# A nanobody on an acidic surface: reading the interface of a carbinolamine dehydratase

Let's begin with the chemical problem. The patch we want to cover is crowded with aspartates, close to the end of the target chain. Lysines sit nearby, and between the charges lie small stretches of hydrophobic surface. A binder has to satisfy the acids, avoid bringing negative charge to the wrong spot, and still bury some greasy side chains. How does a small antibody domain do all that?

The target is a putative pterin-4-alpha-carbinolamine dehydratase from Saccharicrinis carchari, and the binder is a nanobody. Everything that follows, structures and effects on binding alike, is a model's reasonable guess, not a laboratory measurement.

Target sequence: MLKLRLLQPERSFFVLKSFCLSLIDAGVGLPFLTASIKTNIMKDLKKKHCVPCEGEAEPLNSLQINDYIKNISPEWKVIDNKKIRREFTLKDFKGSMAFINTIAPIAEEEDHHPDIHVYYKEVIIELTTHAIGGLSENDFILAAKIDDVDVSGL

Starting nanobody: QVQLQESGGGLVQAGGSLRLSCAASEHNDDIKLVGWFRQAPGKEREFVAAINWVGGSTYYADSVKGRFTISRDNAKRTQYLQMSSLKPEDTAVYYCAAGVLVVKGRNESYYNYWGQGTQVTVSS

Residues are numbered straight along each chain, not by an antibody scheme.

In the starting model, two binder loops do the work. From CDR2, Asn52 packs against target Asp150, Ser57 hydrogen-bonds to target Ser152, and Tyr59 both packs on and hydrogen-bonds to Asp150. From CDR3, Leu101 packs on target Ile106, Val103 and Lys104 lie along target Asp148, and Tyr110 hydrogen-bonds to that same aspartate. The backbones of Val102 and Lys104 add hydrogen bonds to the backbones of Asp150 and Asp148.

## CDR3 and CDR2 against the aspartates

Trial 1 is Val103→Ile. In the starting design, which is the best design so far, Val103 packs on target Asp148. The mutation adds a single carbon to a side chain that stays hydrophobic. Computed binding goes down, and the starting design stays in place. The model finds no settled position for Ile103, so the contacts explain little; perhaps there is no room for the extra bulk.

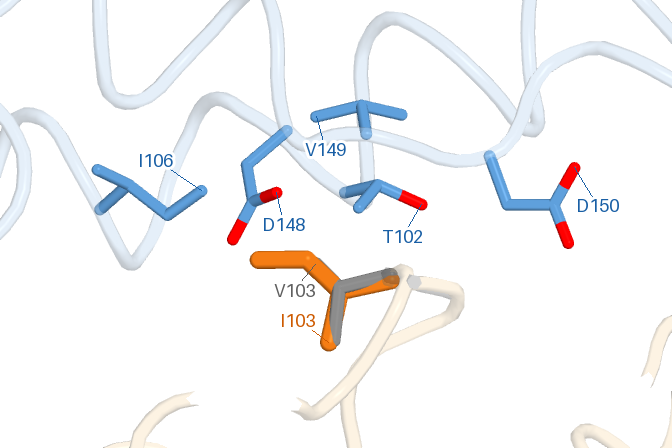
Val103→Ile beside target residues Thr102, Ile106, Asp148, Val149 and Asp150, with the old side chain in gray, the new one in orange and the target in blue. The close-ups each come from a single predicted structure, whose polar contacts are dashed; a bond that most other predictions lack is treated as absent in the text.

Trial 2 moves to CDR2 with Ser57→Arg. Ser57 hydrogen-bonds to target Ser152, and Asp150 is close by, so a positive charge looks tempting. What would you guess? The mutation is disfavored by the calculation, and Ser57 is kept. Arg57 has no reliable placement in the model. Opposite charge alone is apparently not enough here, and arginine's much greater size may be the cost.

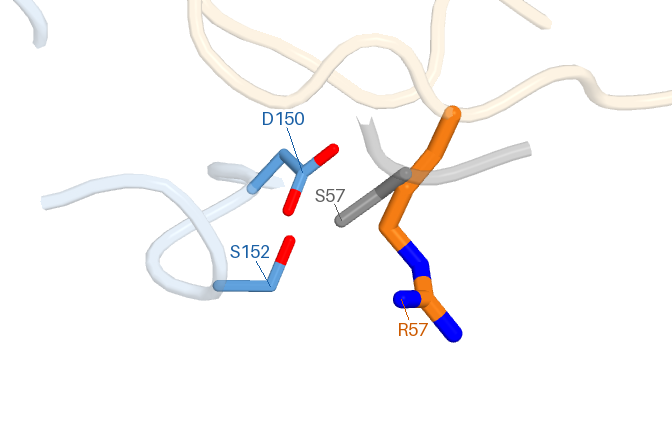
Ser57→Arg near target residues Asp150 and Ser152.

Trial 3 is Tyr110→Leu, tested against the same starting design. Tyr110 packs on target Asp148 and hydrogen-bonds to it. The change is predicted to be damaging, and the tyrosine remains. Leu110 cannot be placed with confidence, but one loss is certain: leucine has no hydroxyl, so it cannot replace the side-chain hydrogen bond to the aspartate.

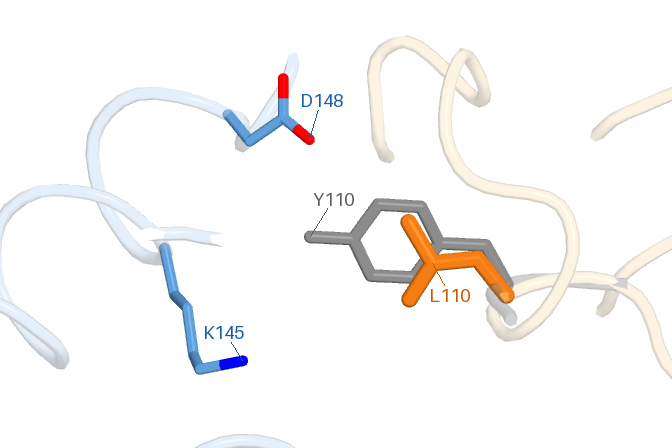
Tyr110→Leu, laid onto the earlier design's pose, with target residues Lys145 and Asp148.

Trial 4 returns to position 103 with Val103→Thr. Threonine is about the size of valine but carries a hydroxyl, and the residue it replaces packs on target Asp148. Computed binding goes down again, so valine stays. Thr103 has no dependable pose. Since size hardly changes, the likelier penalty is polarity, at a spot that seems to prefer a hydrophobic side chain.

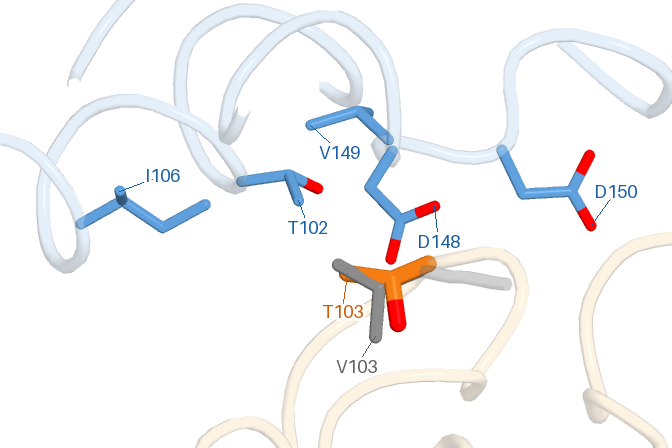
Val103→Thr beside target residues Thr102, Ile106, Asp148, Val149 and Asp150.

Trial 5 asks about Tyr110 once more, now as Tyr110→Met. Methionine is long and flexible, while the tyrosine it replaces packs on and hydrogen-bonds to target Asp148. The calculation disfavors this one too, and the starting design is still the best design so far. Met110 is not confidently placed. Like leucine, it lacks both the aromatic ring and the hydroxyl, which may be what Asp148 misses.

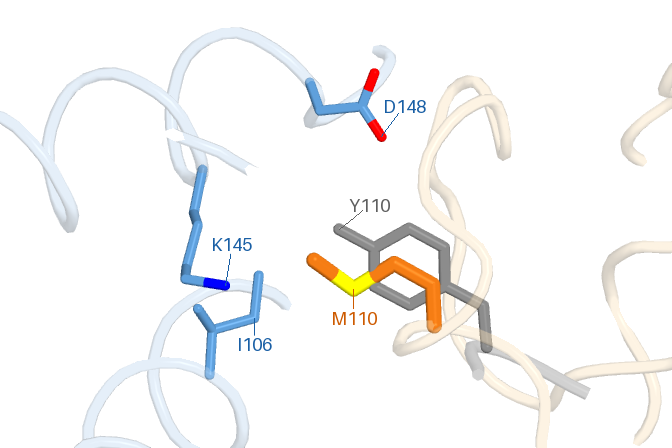
Tyr110→Met with target residues Ile106, Lys145 and Asp148.

## The lysine side of CDR3

Trial 6 is Arg106→Glu, a full reversal of charge. In the starting design, Arg106 only grazes target Lys46. The mutation is predicted to be advantageous, and it is carried forward, so Glu106 now belongs to the best design so far. In the new model, Glu106 forms a salt bridge with Lys46. The inference is simple: two positive charges face each other before, and opposite charges afterwards. Ser57 also gains a hydrogen bond to target Asp150.

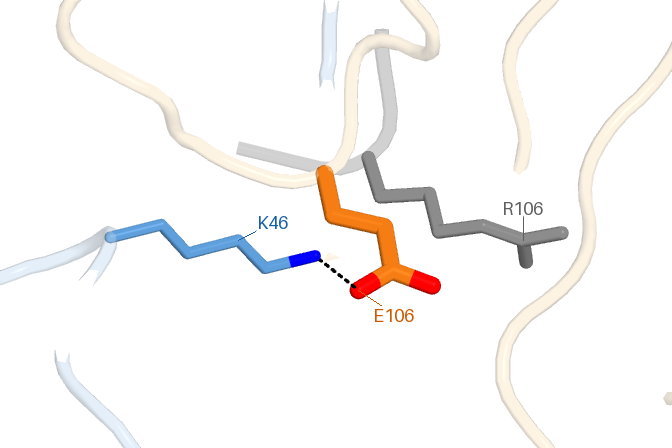
Arg106→Glu facing target residue Lys46.

## CDR2 and the end of the target chain

Trial 7 is Ser57→Asn, on top of Glu106. Ser57 now hydrogen-bonds to both Asp150 and Ser152 of the target. Asparagine is larger than serine but, unlike the arginine tried earlier, it has no charge. Computed binding goes up, and Asn57 joins the best design so far. It keeps both hydrogen bonds, while binder Val102 newly packs on target Gly153 and Leu154. Asn57's own partners are unchanged, so its contacts don't account for the gain; a better-fitting polar side chain is only a guess.

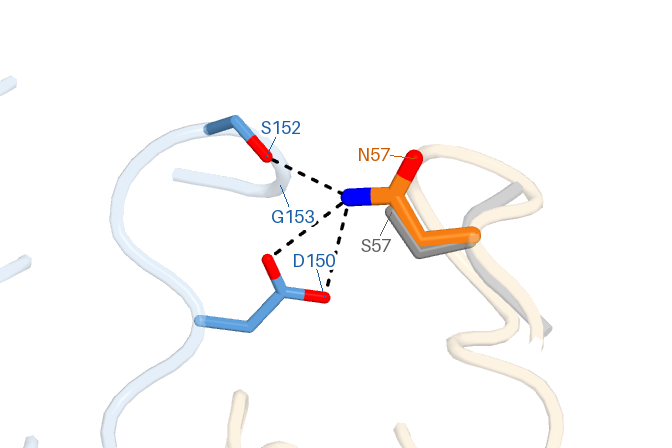
Ser57→Asn near target residues Asp150, Ser152 and Gly153.

Trial 8 is Val102→Pro. Val102 packs on target Gly153 and Leu154, and its backbone hydrogen-bonds to the backbone of Asp150. The result is predicted to be severely damaging, and valine is retained. Yet the modelled contacts look respectable: Pro102 keeps the backbone hydrogen bond and packs on target Thr102 and Leu154. Asn52 gains packing on Asp150, while Lys104 loses its own. Proline's rigidity may strain the loop, though these contacts don't prove it.

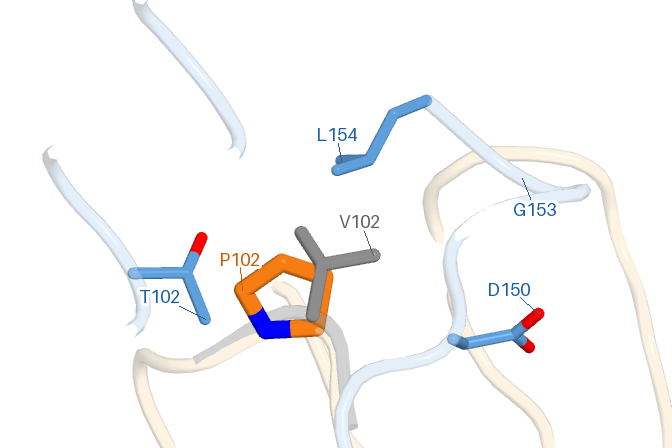
Val102→Pro with target residues Thr102, Asp150, Gly153 and Leu154.

Trial 9 makes three mutations at once: Asn52→Val, Leu101→Tyr and Glu106→Lys. Beforehand, Asn52 hydrogen-bonds to target Asp150, Leu101 lightly touches target Thr102, Pro105 and Ile106, and Glu106 packs on Lys46 and holds the salt bridge with it. Computed binding falls steeply, and all three mutations are dropped. None of the new side chains has a trustworthy pose. Lysine facing lysine would repel, but with three changes together the blame can't be assigned.

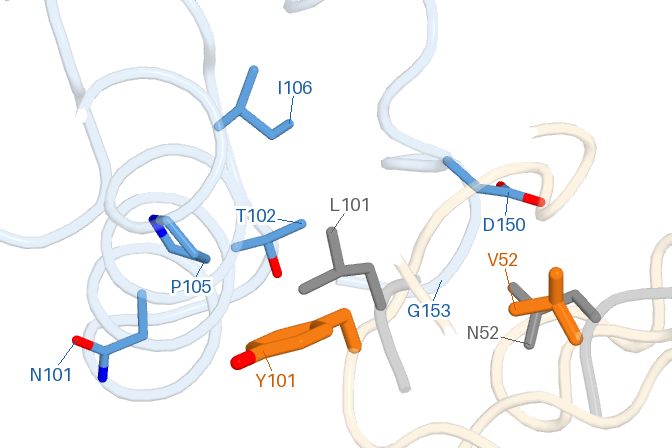
Leu101→Tyr and Asn52→Val, with target residues Asn101, Thr102, Pro105, Ile106, Asp150 and Gly153.

Trial 10 is Tyr59→Trp, made from the design with Glu106 and Asn57. Tyr59 packs on target Asp150 and hydrogen-bonds to it. Does a larger ring make up for a missing hydroxyl? The calculation favors the mutation, and Trp59 is carried forward. It still packs on Asp150, without the hydrogen bond. Leu101 gains packing on target Pro105, but Lys104 loses its hydrogen bond to the backbone of Asp147 and its packing on Asp150. On paper that is no clear profit; the broader aromatic surface is a possible reason.

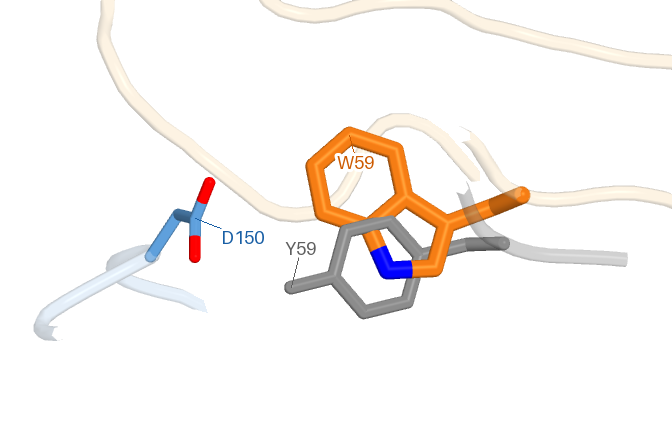
Tyr59→Trp against target residue Asp150.

Trial 11 repeats Val102→Pro, now with Trp59 present. Val102 again packs on Gly153 and Leu154, with its backbone hydrogen-bonded to Asp150. The mutation is still predicted to be damaging, though less drastically than before, and Val102 stays. Pro102 packs on target Thr102 and Leu154 and preserves the backbone bond. As before, the contacts don't show where the cost lies; the stiffness of proline remains a suspicion.

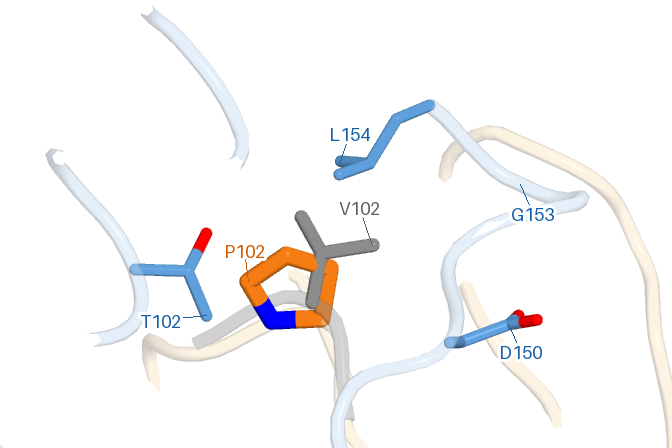
Val102→Pro in the later design, with target residues Thr102, Asp150, Gly153 and Leu154.

Trial 12 combines Gly55→Lys, Asn57→Asp and Val103→Phe. Gly55 just brushes target Gly153, Asn57 packs on Asp150 and hydrogen-bonds to Asp150 and Ser152, and Val103 packs on Asp148 and Val149. The combination is strongly disfavored by the calculation, and none of it is kept. No new side chain settles in the model. An aspartate at 57 would set negative charge near target Asp150, but no single mutation can be held responsible.

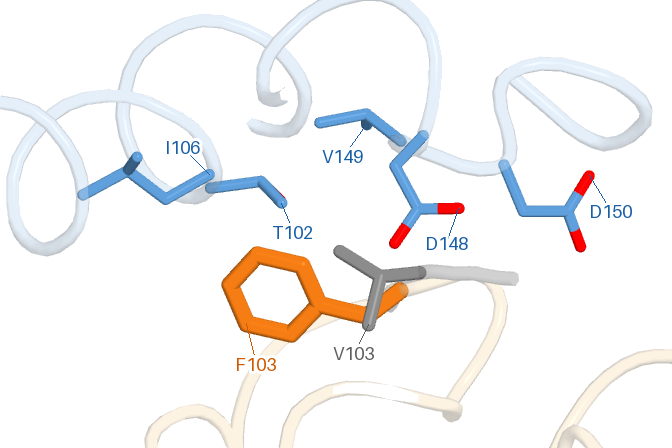
Val103→Phe beside target residues Thr102, Ile106, Asp148, Val149 and Asp150.

## CDR1 and both ends of CDR3

Trial 13 is another triple: Val34→Thr in CDR1, Val102→Pro, and Ser109→Tyr. Val34 and Ser109 have no steady contact with the target, while Val102 has the packing and backbone bond we already know. Computed binding goes up, and all three mutations enter the best design so far. Tyr109 now packs on target His49, Glu109, Glu110 and Lys145, and hydrogen-bonds to Glu110. Thr34 still touches nothing steadily, and Pro102 makes the same contacts as when tried alone. Because proline alone lowers the prediction in this very background, the gain must depend on its companions. Tyr109's new contacts are the visible candidate, not an isolated cause.

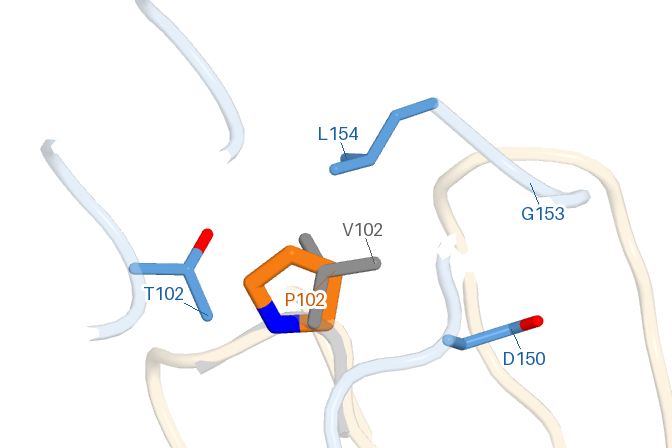
Val102→Pro, one of the three mutations, with target residues Thr102, Asp150, Gly153 and Leu154.

Trial 14 is Val103→Glu. Val103 packs on target Asp148 and Val149. The mutation is predicted to be badly damaging, and valine holds its place. The model offers no firm position for Glu103. Negative charge brought close to Asp148 is a likely reason, since like charges repel.

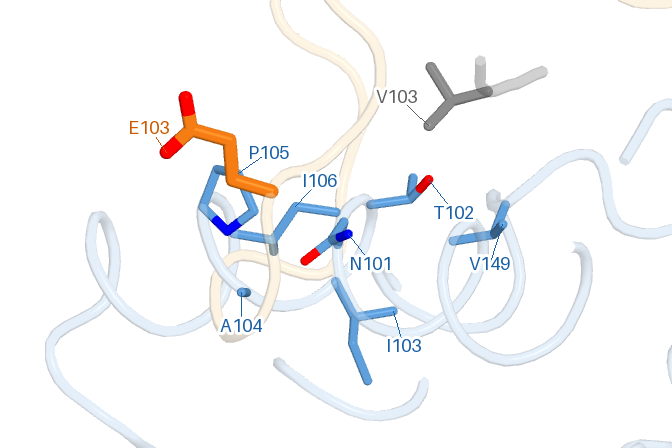
Val103→Glu, laid onto the earlier design's pose, with target residues Asn101, Thr102, Ile103, Ala104, Pro105, Ile106 and Val149.

## CDR2 and CDR3 around the same acids

Trial 15 is Asn57→Lys. Asn57 packs on target Asp150 and hydrogen-bonds to Asp150 and Ser152. Computed binding goes down, and the asparagine is kept. Lys57 makes only glancing contact with those two residues. Val54 gains packing on target Gly153, while Pro102 loses its packing on Leu154. The positive charge forms no salt bridge in the model, so it seems not to repay the lost hydrogen bonds.

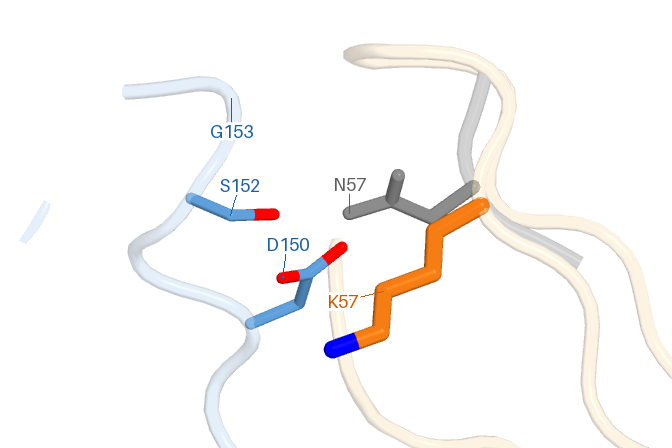
Asn57→Lys near target residues Asp150, Ser152 and Gly153.

Trial 16 is Val103→Tyr, again replacing the valine on Asp148 and Val149. It is predicted to be heavily damaging and is set aside. This time the side chain is placed: Tyr103 packs on target Ile106, Asp148 and Val149. But the whole pose shifts. Leu101 lets go of Thr102, Pro102 loses Leu154, and Glu106 loses its salt bridge with Lys46. The large ring probably gains its own contacts at its neighbors' expense.

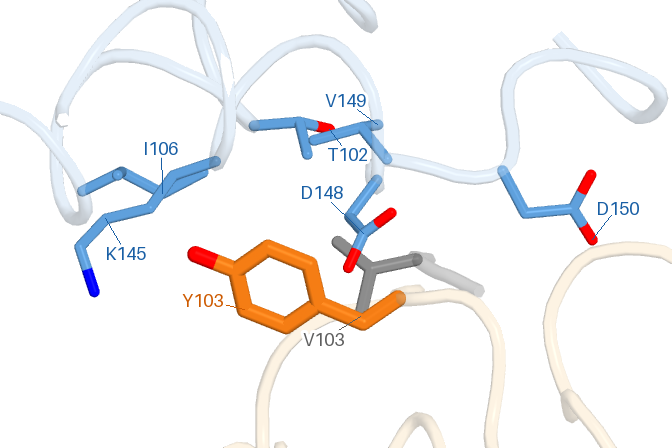
Val103→Tyr with target residues Thr102, Ile106, Lys145, Asp148, Val149 and Asp150.

Trial 17 is Gly55→Asp. Gly55 has only a faint contact with target Gly153. The calculation disfavors the mutation by a wide margin, and glycine stays. Asp55 has no convincing placement. Another negative charge close to target Asp150 is the plausible problem.

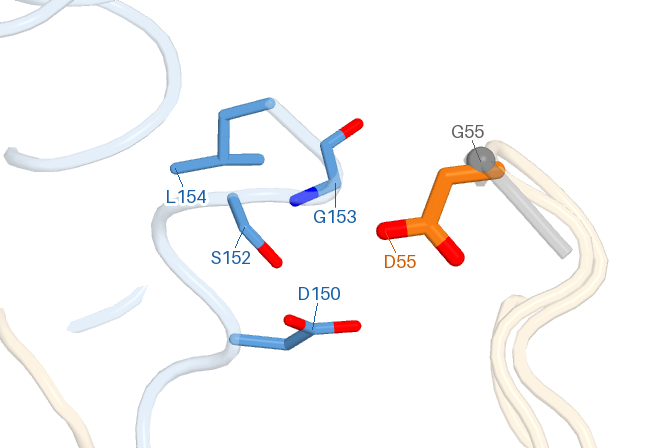
Gly55→Asp, laid onto the earlier design's pose, with target residues Asp150, Ser152, Gly153 and Leu154.

Trial 18 is Asn107→Asp. The side chain of Asn107 hydrogen-bonds to the backbone of target Lys46. With lysines around, should an acid help? Computed binding goes down, and Asn107 remains. Asp107 does form a salt bridge, with target Lys47, and Val54 gains packing on Gly153. The hydrogen bond to Lys46 is gone, however, and may be worth more here than the new charge pair.

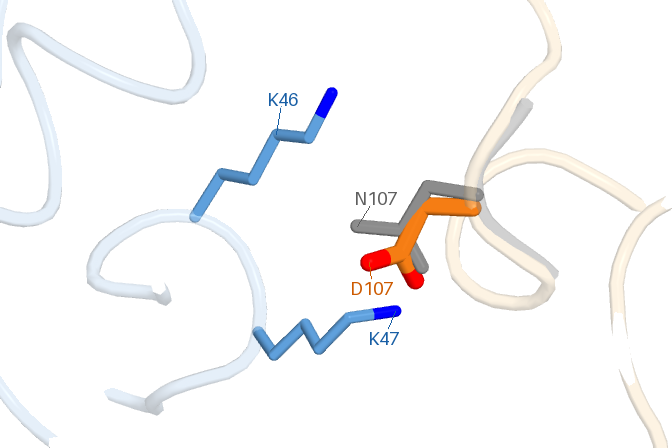
Asn107→Asp near target residues Lys46 and Lys47.

## The interface as a whole

The overall best is therefore the design from trial 13, carrying Arg106→Glu, Ser57→Asn, Tyr59→Trp, Val34→Thr, Val102→Pro and Ser109→Tyr. Its predicted binding is far better than the starting design's, though the modelled interface deserves only moderate confidence.

Final nanobody: QVQLQESGGGLVQAGGSLRLSCAASEHNDDIKLTGWFRQAPGKEREFVAAINWVGGNTWYADSVKGRFTISRDNAKRTQYLQMSSLKPEDTAVYYCAAGVLPVKGENEYYYNYWGQGTQVTVSS

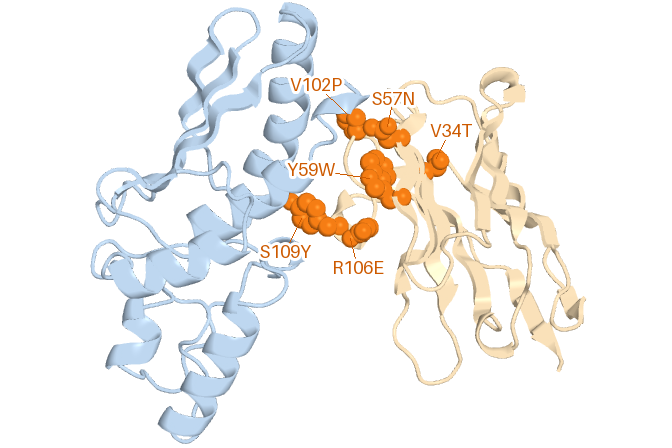
The whole final complex, with the target in pale blue, the nanobody in pale orange, and the side chains that differ from the start as orange spheres.

## What this target wants from a binder

Around target Asp150 and Ser152, the predictions favor a neutral, polar residue at 57: asparagine over serine, with arginine and lysine both worse. Aspartate there was tried only in a failed combination. At 59, tryptophan is preferred to tyrosine. Position 55 is best left as glycine; aspartate is costly, and lysine failed only in company.

On target Asp148 and Val149, keep valine at 103. Isoleucine, threonine, glutamate and tyrosine all lower the prediction, and phenylalanine appears only in a losing trio. So avoid added bulk, added polarity and, above all, negative charge. Tyrosine at 110 should keep both its ring and its hydroxyl, since leucine and methionine do worse.

By target Lys46, an acid at 106 is favored, but the neighboring 107 prefers neutral asparagine. A negative charge helps at one position and hurts at the next.

Some advice must stay tentative. Proline at 102 is unfavorable alone and accepted only alongside Thr34 and Tyr109. Tyrosine at 109 looks useful for reaching Glu110, yet it was never tested alone. Asn52 and Leu101 make sensible contacts, but their replacements were tried only together.

The broader lesson is to place charge by its immediate neighbors, not by the overall character of the surface, and to look past a mutation's own contacts to what the rest of the loop gives up.